# A minibinder against a short-chain dehydrogenase/reductase

The target is a short-chain dehydrogenase/reductase (SDR), a member of a large family of enzymes that typically use NAD(H) or NADP(H).

Target sequence: MKRTAIVTGASSGIGRECAVALSGAGWNVVLTARRESALRETGSLCPSPDTCMVLAGDVTDEEFVKRLFRETISRFGRLDLLFNNAGVNSPAIPFEDITLEDFQNVMSVNLVGPFLCAREAVRAFKKQTPMGGRIINNGSLSAHTPRPMSSPYTASKHGMTGLSKCIALDGRAFDITCTQIDIGNAATPLTARMEKGVLQPDGHRMPESTFDVAHVASSIVYLAGLPPDVSVPHFTIMASKAPFAGRG

The binder is a 64-residue miniprotein with this starting sequence: MEEIRLNDDVRAVITEDGEYEYTIRVFVKGRLVLEFRLEFESDSIESPREAARFFAGEADERRN

Folding the sequences together gives this model.
């Protein structure tokens, strides 16, 4: 029986590459994001497009999220993986200039949406036979260490860590695992060079980000393929900046 | 510390950082290219060796 994954934020970037990699590894993949045309483009890149389902919508819309999971079960019979990847960046403005609306929007997309999706995933995991499944939440190094002028984003990603731990704890008896994946070059004074953390236009930084994204996709395939009784609560991947000299 | 050698060019080094915590460093031609940190739950028996082998294999396939 083919395993089934839902990937949120699948229209570009990390979500696109992970969805394509999961499809290439033999998964049925349900792709969701707000923009349908970009999402269909991701579907056309999958090696097995007849096992990809596109459903455009907003993960902050509770009725859409319920429909997403119902249609996934209707189409493929079960759910085995949820990758909560959809997210937005904070406006990079002074702390006192951040509006309530800015703050609420970031919290809604980066934390409430993943909660809504995880809740429906847990419902599906508990109902199906065999029971269980895996949730992977896209965290951030900002879940632990903030960047300047990023308080809505940083708060949302710290909240994601709490959510991930709760899912793992509460799901343990039902063969539900949860991994928070943190991606970045954390721990270097080169944080100012982390403009890559605000990677939006795929054309300008895509060539170098594509190499990094491919390894993120491999990490998702690895985590997705783990036996049901193996749990990895926290996973970090960092691209190396190896010195150009002195290495044999 | 444990080393997994995939071939003449590609190897991975596993370091146990603490209780069920591992760092896997993948080297290609002696150069560190990727670093992973995995925290397994206490009753997980999956070997960090299997993770290291997987990521070394991926690095081998993607190098130019």

The site lies mainly near the target's C-terminus. It comprises a strand running from H234 to M238, the loops on either side, and a helix bearing A214, H215, S218, S219 and Y222. The binder's fourth strand pairs with the target strand through the backbone of binder residues E35, R37 and E39. The binder's next loop meets target residues V230 to P233, and its helix rests against the target helix.

All structures and binding effects described here come from computation, with no experimental measurement. Each design is compared with the baseline, the best design up to that point, and every replacement is in the binder.

1. With G30Y/L38Y, predicted affinity is far lower than for the starting design, which remains the baseline. G30 lies in a loop with no stable target contact, while L38, on the pairing strand, rests against target F235. The variant cannot be placed reliably on the target. Tyrosine could strain a loop suited to glycine or crowd the interface at position 38, and this design alone does not separate the possibilities.

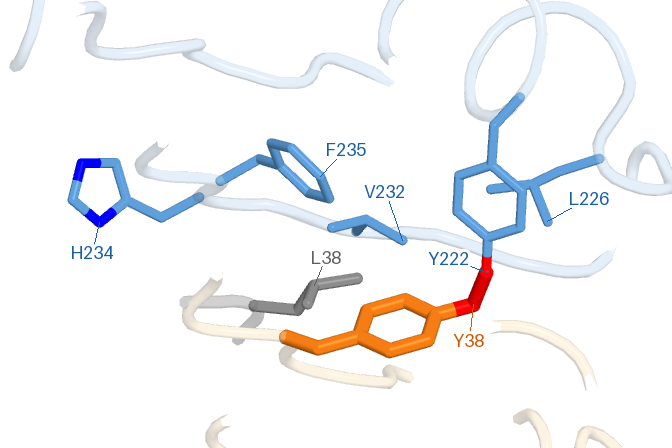
L38Y is shown with the old side chain in gray, the new one in orange, and target residues including Y222, V232 and F235 in blue. Only one of the repeated predictions is pictured each time, with dashes for its possible hydrogen bonds; the text counts only contacts that most of the models share.

2. F36S/F40M greatly reduces predicted binding. In the baseline, strand residue F36 contacts target F235 and I237, and loop residue F40 covers target V230 and V232. No dependable model of the new complex emerges. Serine removes most of a nonpolar side chain and methionine exchanges a rigid ring for a flexible chain, so either may weaken the hydrophobic packing.

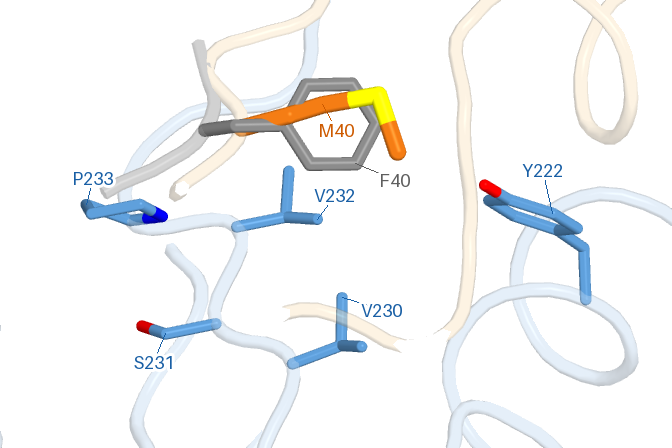
F40M is superimposed on the baseline pose, near target V230, V232 and P233.

3. L38Y on its own gives much lower predicted affinity. Leucine's contact with target F235 gives way to an uncertain binding arrangement, suggesting that this space accepts a larger, hydroxyl-bearing ring poorly. The replacement is sufficient to account for the loss in design 1, although the effect of G30Y remains unknown.

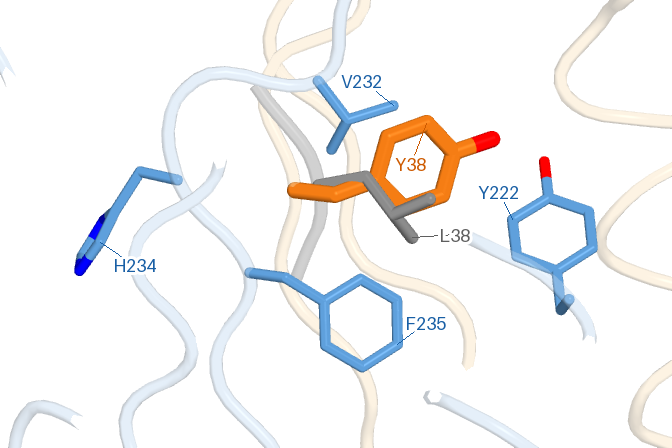
L38Y appears among target Y222, V232, H234 and F235.

4. For F36L, predicted affinity is far higher, and this design becomes the baseline. Leucine touches target F235 and I237, just as phenylalanine does. On the binder helix, contact with target S218 passes from F54 to F55. A smaller side chain that is still hydrophobic may let strand and helix settle more comfortably on the target, though the contacts alone do not explain the size of the gain.

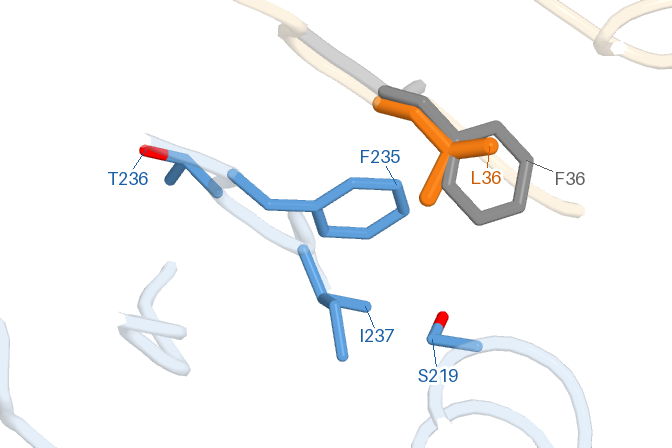
F36L is shown with target S219, F235, T236 and I237.

5. E16P leaves predicted binding essentially unchanged and is not carried forward. Position 16 is on the binder's second strand, where neither glutamate nor proline makes a lasting target contact. Binder F54 regains its contact with target S218, to no evident benefit.

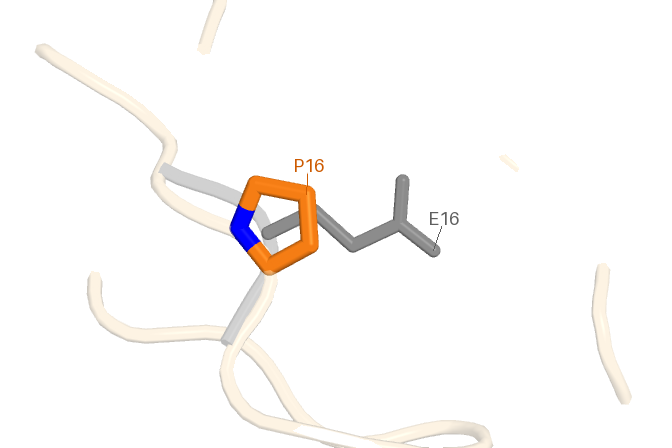
E16P is shown with no target residue near enough to draw.

6. Predicted binding is sharply reduced by A51I. The baseline's alanine, on the binder helix, lies against target Y222, whereas the isoleucine variant has no well-defined position on the target. A likely reading is that the helices approach closely here, leaving room for a methyl group but not for a bulky, branched side chain.

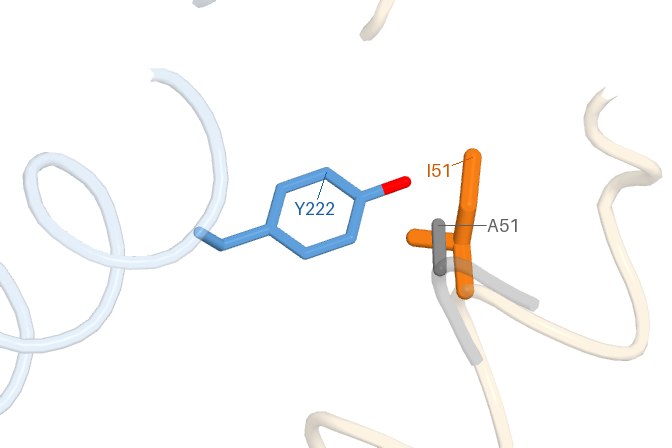
A51I appears beside target Y222.

7. V33G lowers predicted affinity substantially. In the baseline, V33 on the fourth strand forms a hydrogen bond to target H215 through its backbone, and the variant yields no trustworthy complex. Glycine retains the backbone groups needed for that bond, so the loss may instead reflect its flexibility and weak preference for strands.

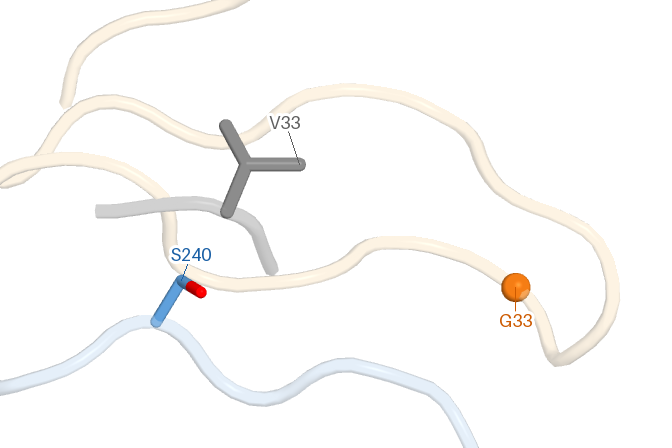
V33G is overlaid on the baseline pose, next to target S240.

8. With R37E/F54T, predicted binding is greatly reduced. The backbone of R37 pairs with target T236, and F54 on the helix leans against target Y222. The new contacts cannot be assigned with confidence. One replacement reverses a charge on the strand, while the other exchanges an aromatic ring for a small residue less suited to helices, and either could be responsible.

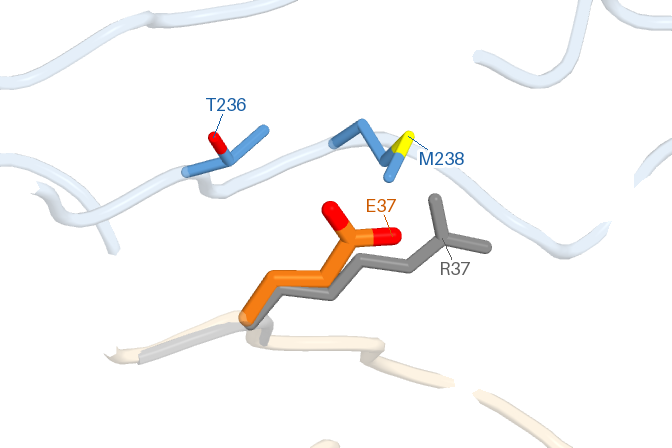
R37E is shown near target T236 and M238.

9. The L34E/E35H design has far lower predicted affinity. Baseline L34 contacts target H215, while E35 both lies against target M238 and pairs with its backbone. The variant finds no convincing placement. Putting a charge where leucine packs is a plausible cost, but a contribution from the new histidine cannot be excluded.

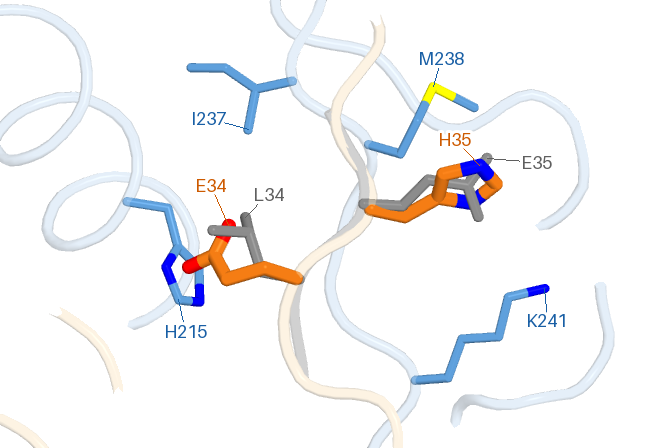
L34E/E35H is laid over the baseline pose, with target H215, I237, M238 and K241.

10. E41D/P48A improves predicted binding, and both replacements join F36L in the baseline. In the loop, E41 forms a salt bridge to target R172 and a backbone hydrogen bond to target S231. The shorter aspartate gives these up, along with packing against S231, yet keeps another hydrogen bond to that serine and the contact with target P233. Helix position 48 has no stable target contact before or after, and binder F54 again reaches target S218. The gain could come from a better-fitting loop or from alanine's preference for helices. In either case, the salt bridge appears dispensable.

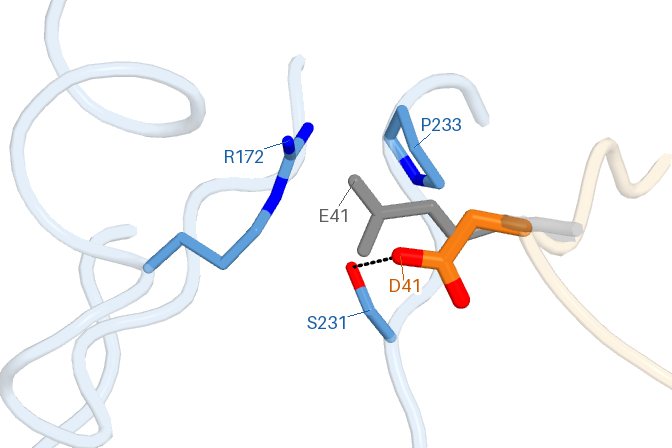
E41D appears with target R172, S231 and P233.

11. Predicted affinity is much lower with L38N. In the current baseline, L38 touches both Y222 and F235 of the target, and with asparagine the bound arrangement becomes uncertain. Asparagine is close to leucine in size but polar. Taken with L38Y, this suggests that the position needs both moderate size and nonpolar character.

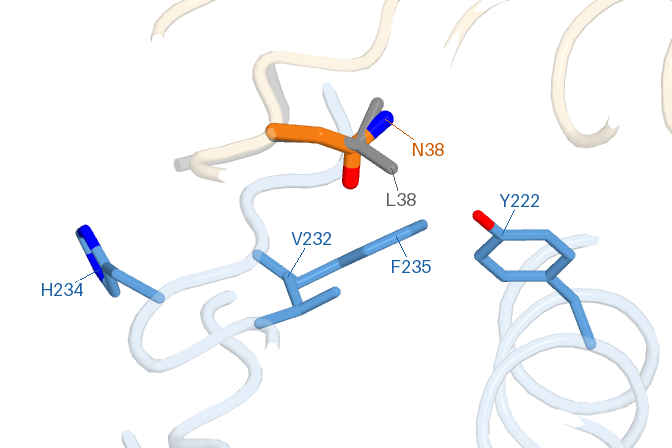
L38N is superimposed on the baseline pose, among target Y222, V232, H234 and F235.

12. D43P gives higher predicted affinity and is kept in the new baseline. Neither residue at this loop position makes a persistent target contact, so the contacts offer no explanation. Proline restricts the backbone and may help hold the loop carrying binder F40 and D41 in a shape suited to binding.

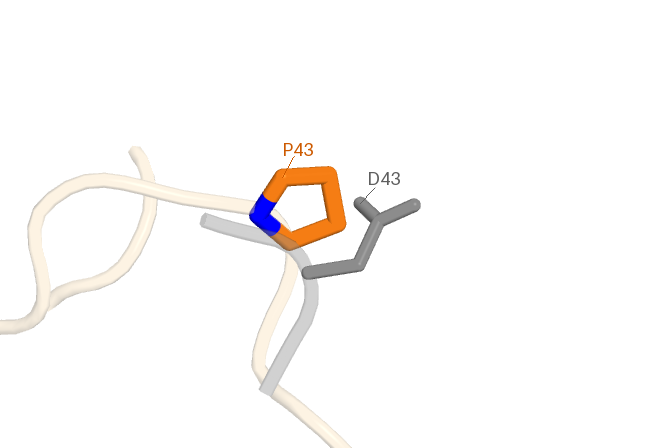
D43P is shown without target residues, as none lies close by.

13. With F40L/F54L, predicted binding is strongly reduced. F40 sits against target V230 and V232, whereas L40 only grazes the target loop from V230 to P233. L54 keeps the contact with target Y222 but loses S218, and neighboring binder F55 loses target Y222 and F235. New contacts from binder L34 to target F211 and I237, and a backbone hydrogen bond from D41 to target S231, do not compensate. The smaller side chains seem to shift how the binder sits, though their separate effects are unknown.

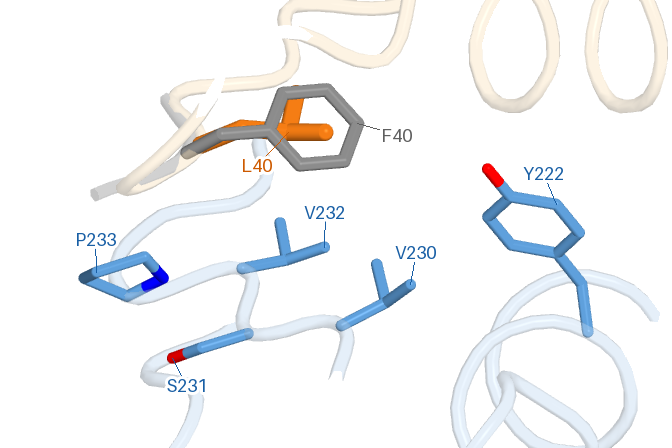
F40L is shown with target Y222 and the loop from V230 to P233.

14. D41L/E58Y lowers predicted affinity, though less severely than the preceding design does. L41 packs against target S231 and P233 and pairs with the S231 backbone, but lacks aspartate's hydrogen bond to that serine. On the helix, Y58 still touches target S218, but trades glutamate's hydrogen bond to it for packing against target A214 and a bond to the A214 backbone. Each replacement removes a carboxylate that partners a serine, which may cost more than the added packing returns.

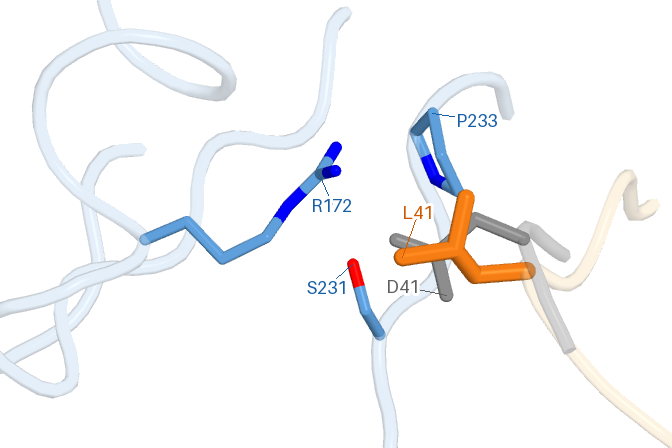
D41L appears near target R172, S231 and P233.

15. F55E brings a large reduction in predicted binding. From the binder helix, F55 spans target S218, S219, Y222 and F235, reaching both the helix and the strand of the site. No reliable complex is obtained with glutamate. The probable cause is the loss of a broad nonpolar surface, together with the cost of burying a charge beside aromatic rings.

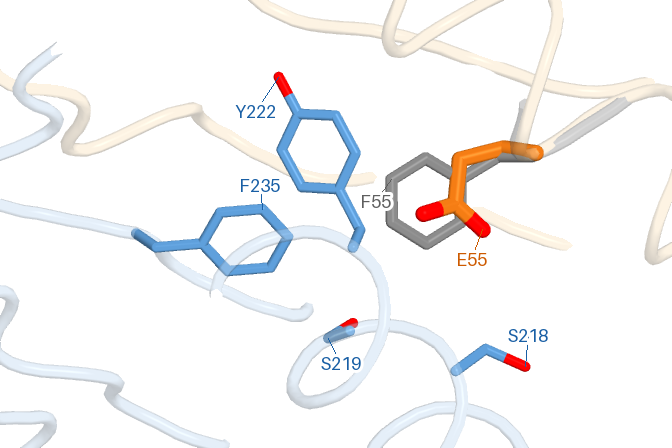
F55E is overlaid on the baseline pose, with target S218, S219, Y222 and F235.

16. For E35L/F40N, predicted affinity is far lower, and the baseline stands. E35 pairs with and rests against target M238, F40 covers target V230 and V232, and the variant's placement is unresolved. Leucine can in principle keep the backbone pairing, whereas asparagine is a poor chemical match for valines. Position 40 is therefore the likelier cause, although it is never changed alone.

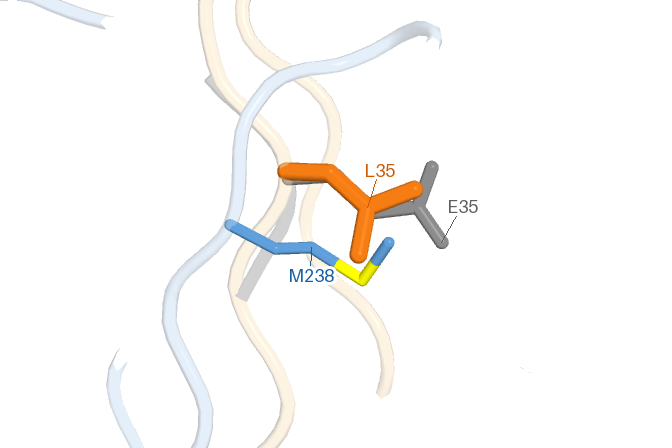
E35L is shown beside target M238.

The best of the series is design 12, which carries F36L/E41D/D43P/P48A. Its predicted affinity is far higher than that of the starting design, and its interface is modelled with confidence.

Final sequence: MEEIRLNDDVRAVITEDGEYEYTIRVFVKGRLVLELRLEFDSPSIESAREAARFFAGEADERRN

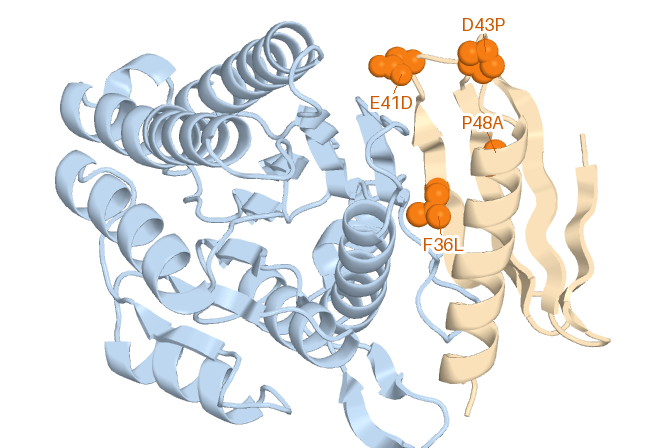
The whole final complex is shown with the target in pale blue, the binder in pale orange, and side chains that differ from the start as orange spheres.

The predictions favor a binder that extends the target's sheet, with the backbone of binder positions 35, 37 and 39 paired to target M238, T236 and H234. Between these, positions 36 and 38 do best with medium-sized nonpolar side chains, leucine in both cases, against the target patch of Y222, F235 and I237. On the binder helix, the preference is for a small residue at 51 and a large hydrophobic one, phenylalanine, at 55.

Evidence from paired replacements is less certain, but supports leucine at binder position 34, phenylalanine at 40 and 54, and alanine at 48. It also supports aspartate at 41 and glutamate at 58 as partners for target S231 and S218. Away from direct contact, proline at 43 is favored in its own right.

The changes to avoid, on these predictions, are extra bulk at binder positions 36, 38 or 51, polar or charged side chains at the hydrophobic contacts, especially 38 and 55, and glycine at 33 in the pairing strand.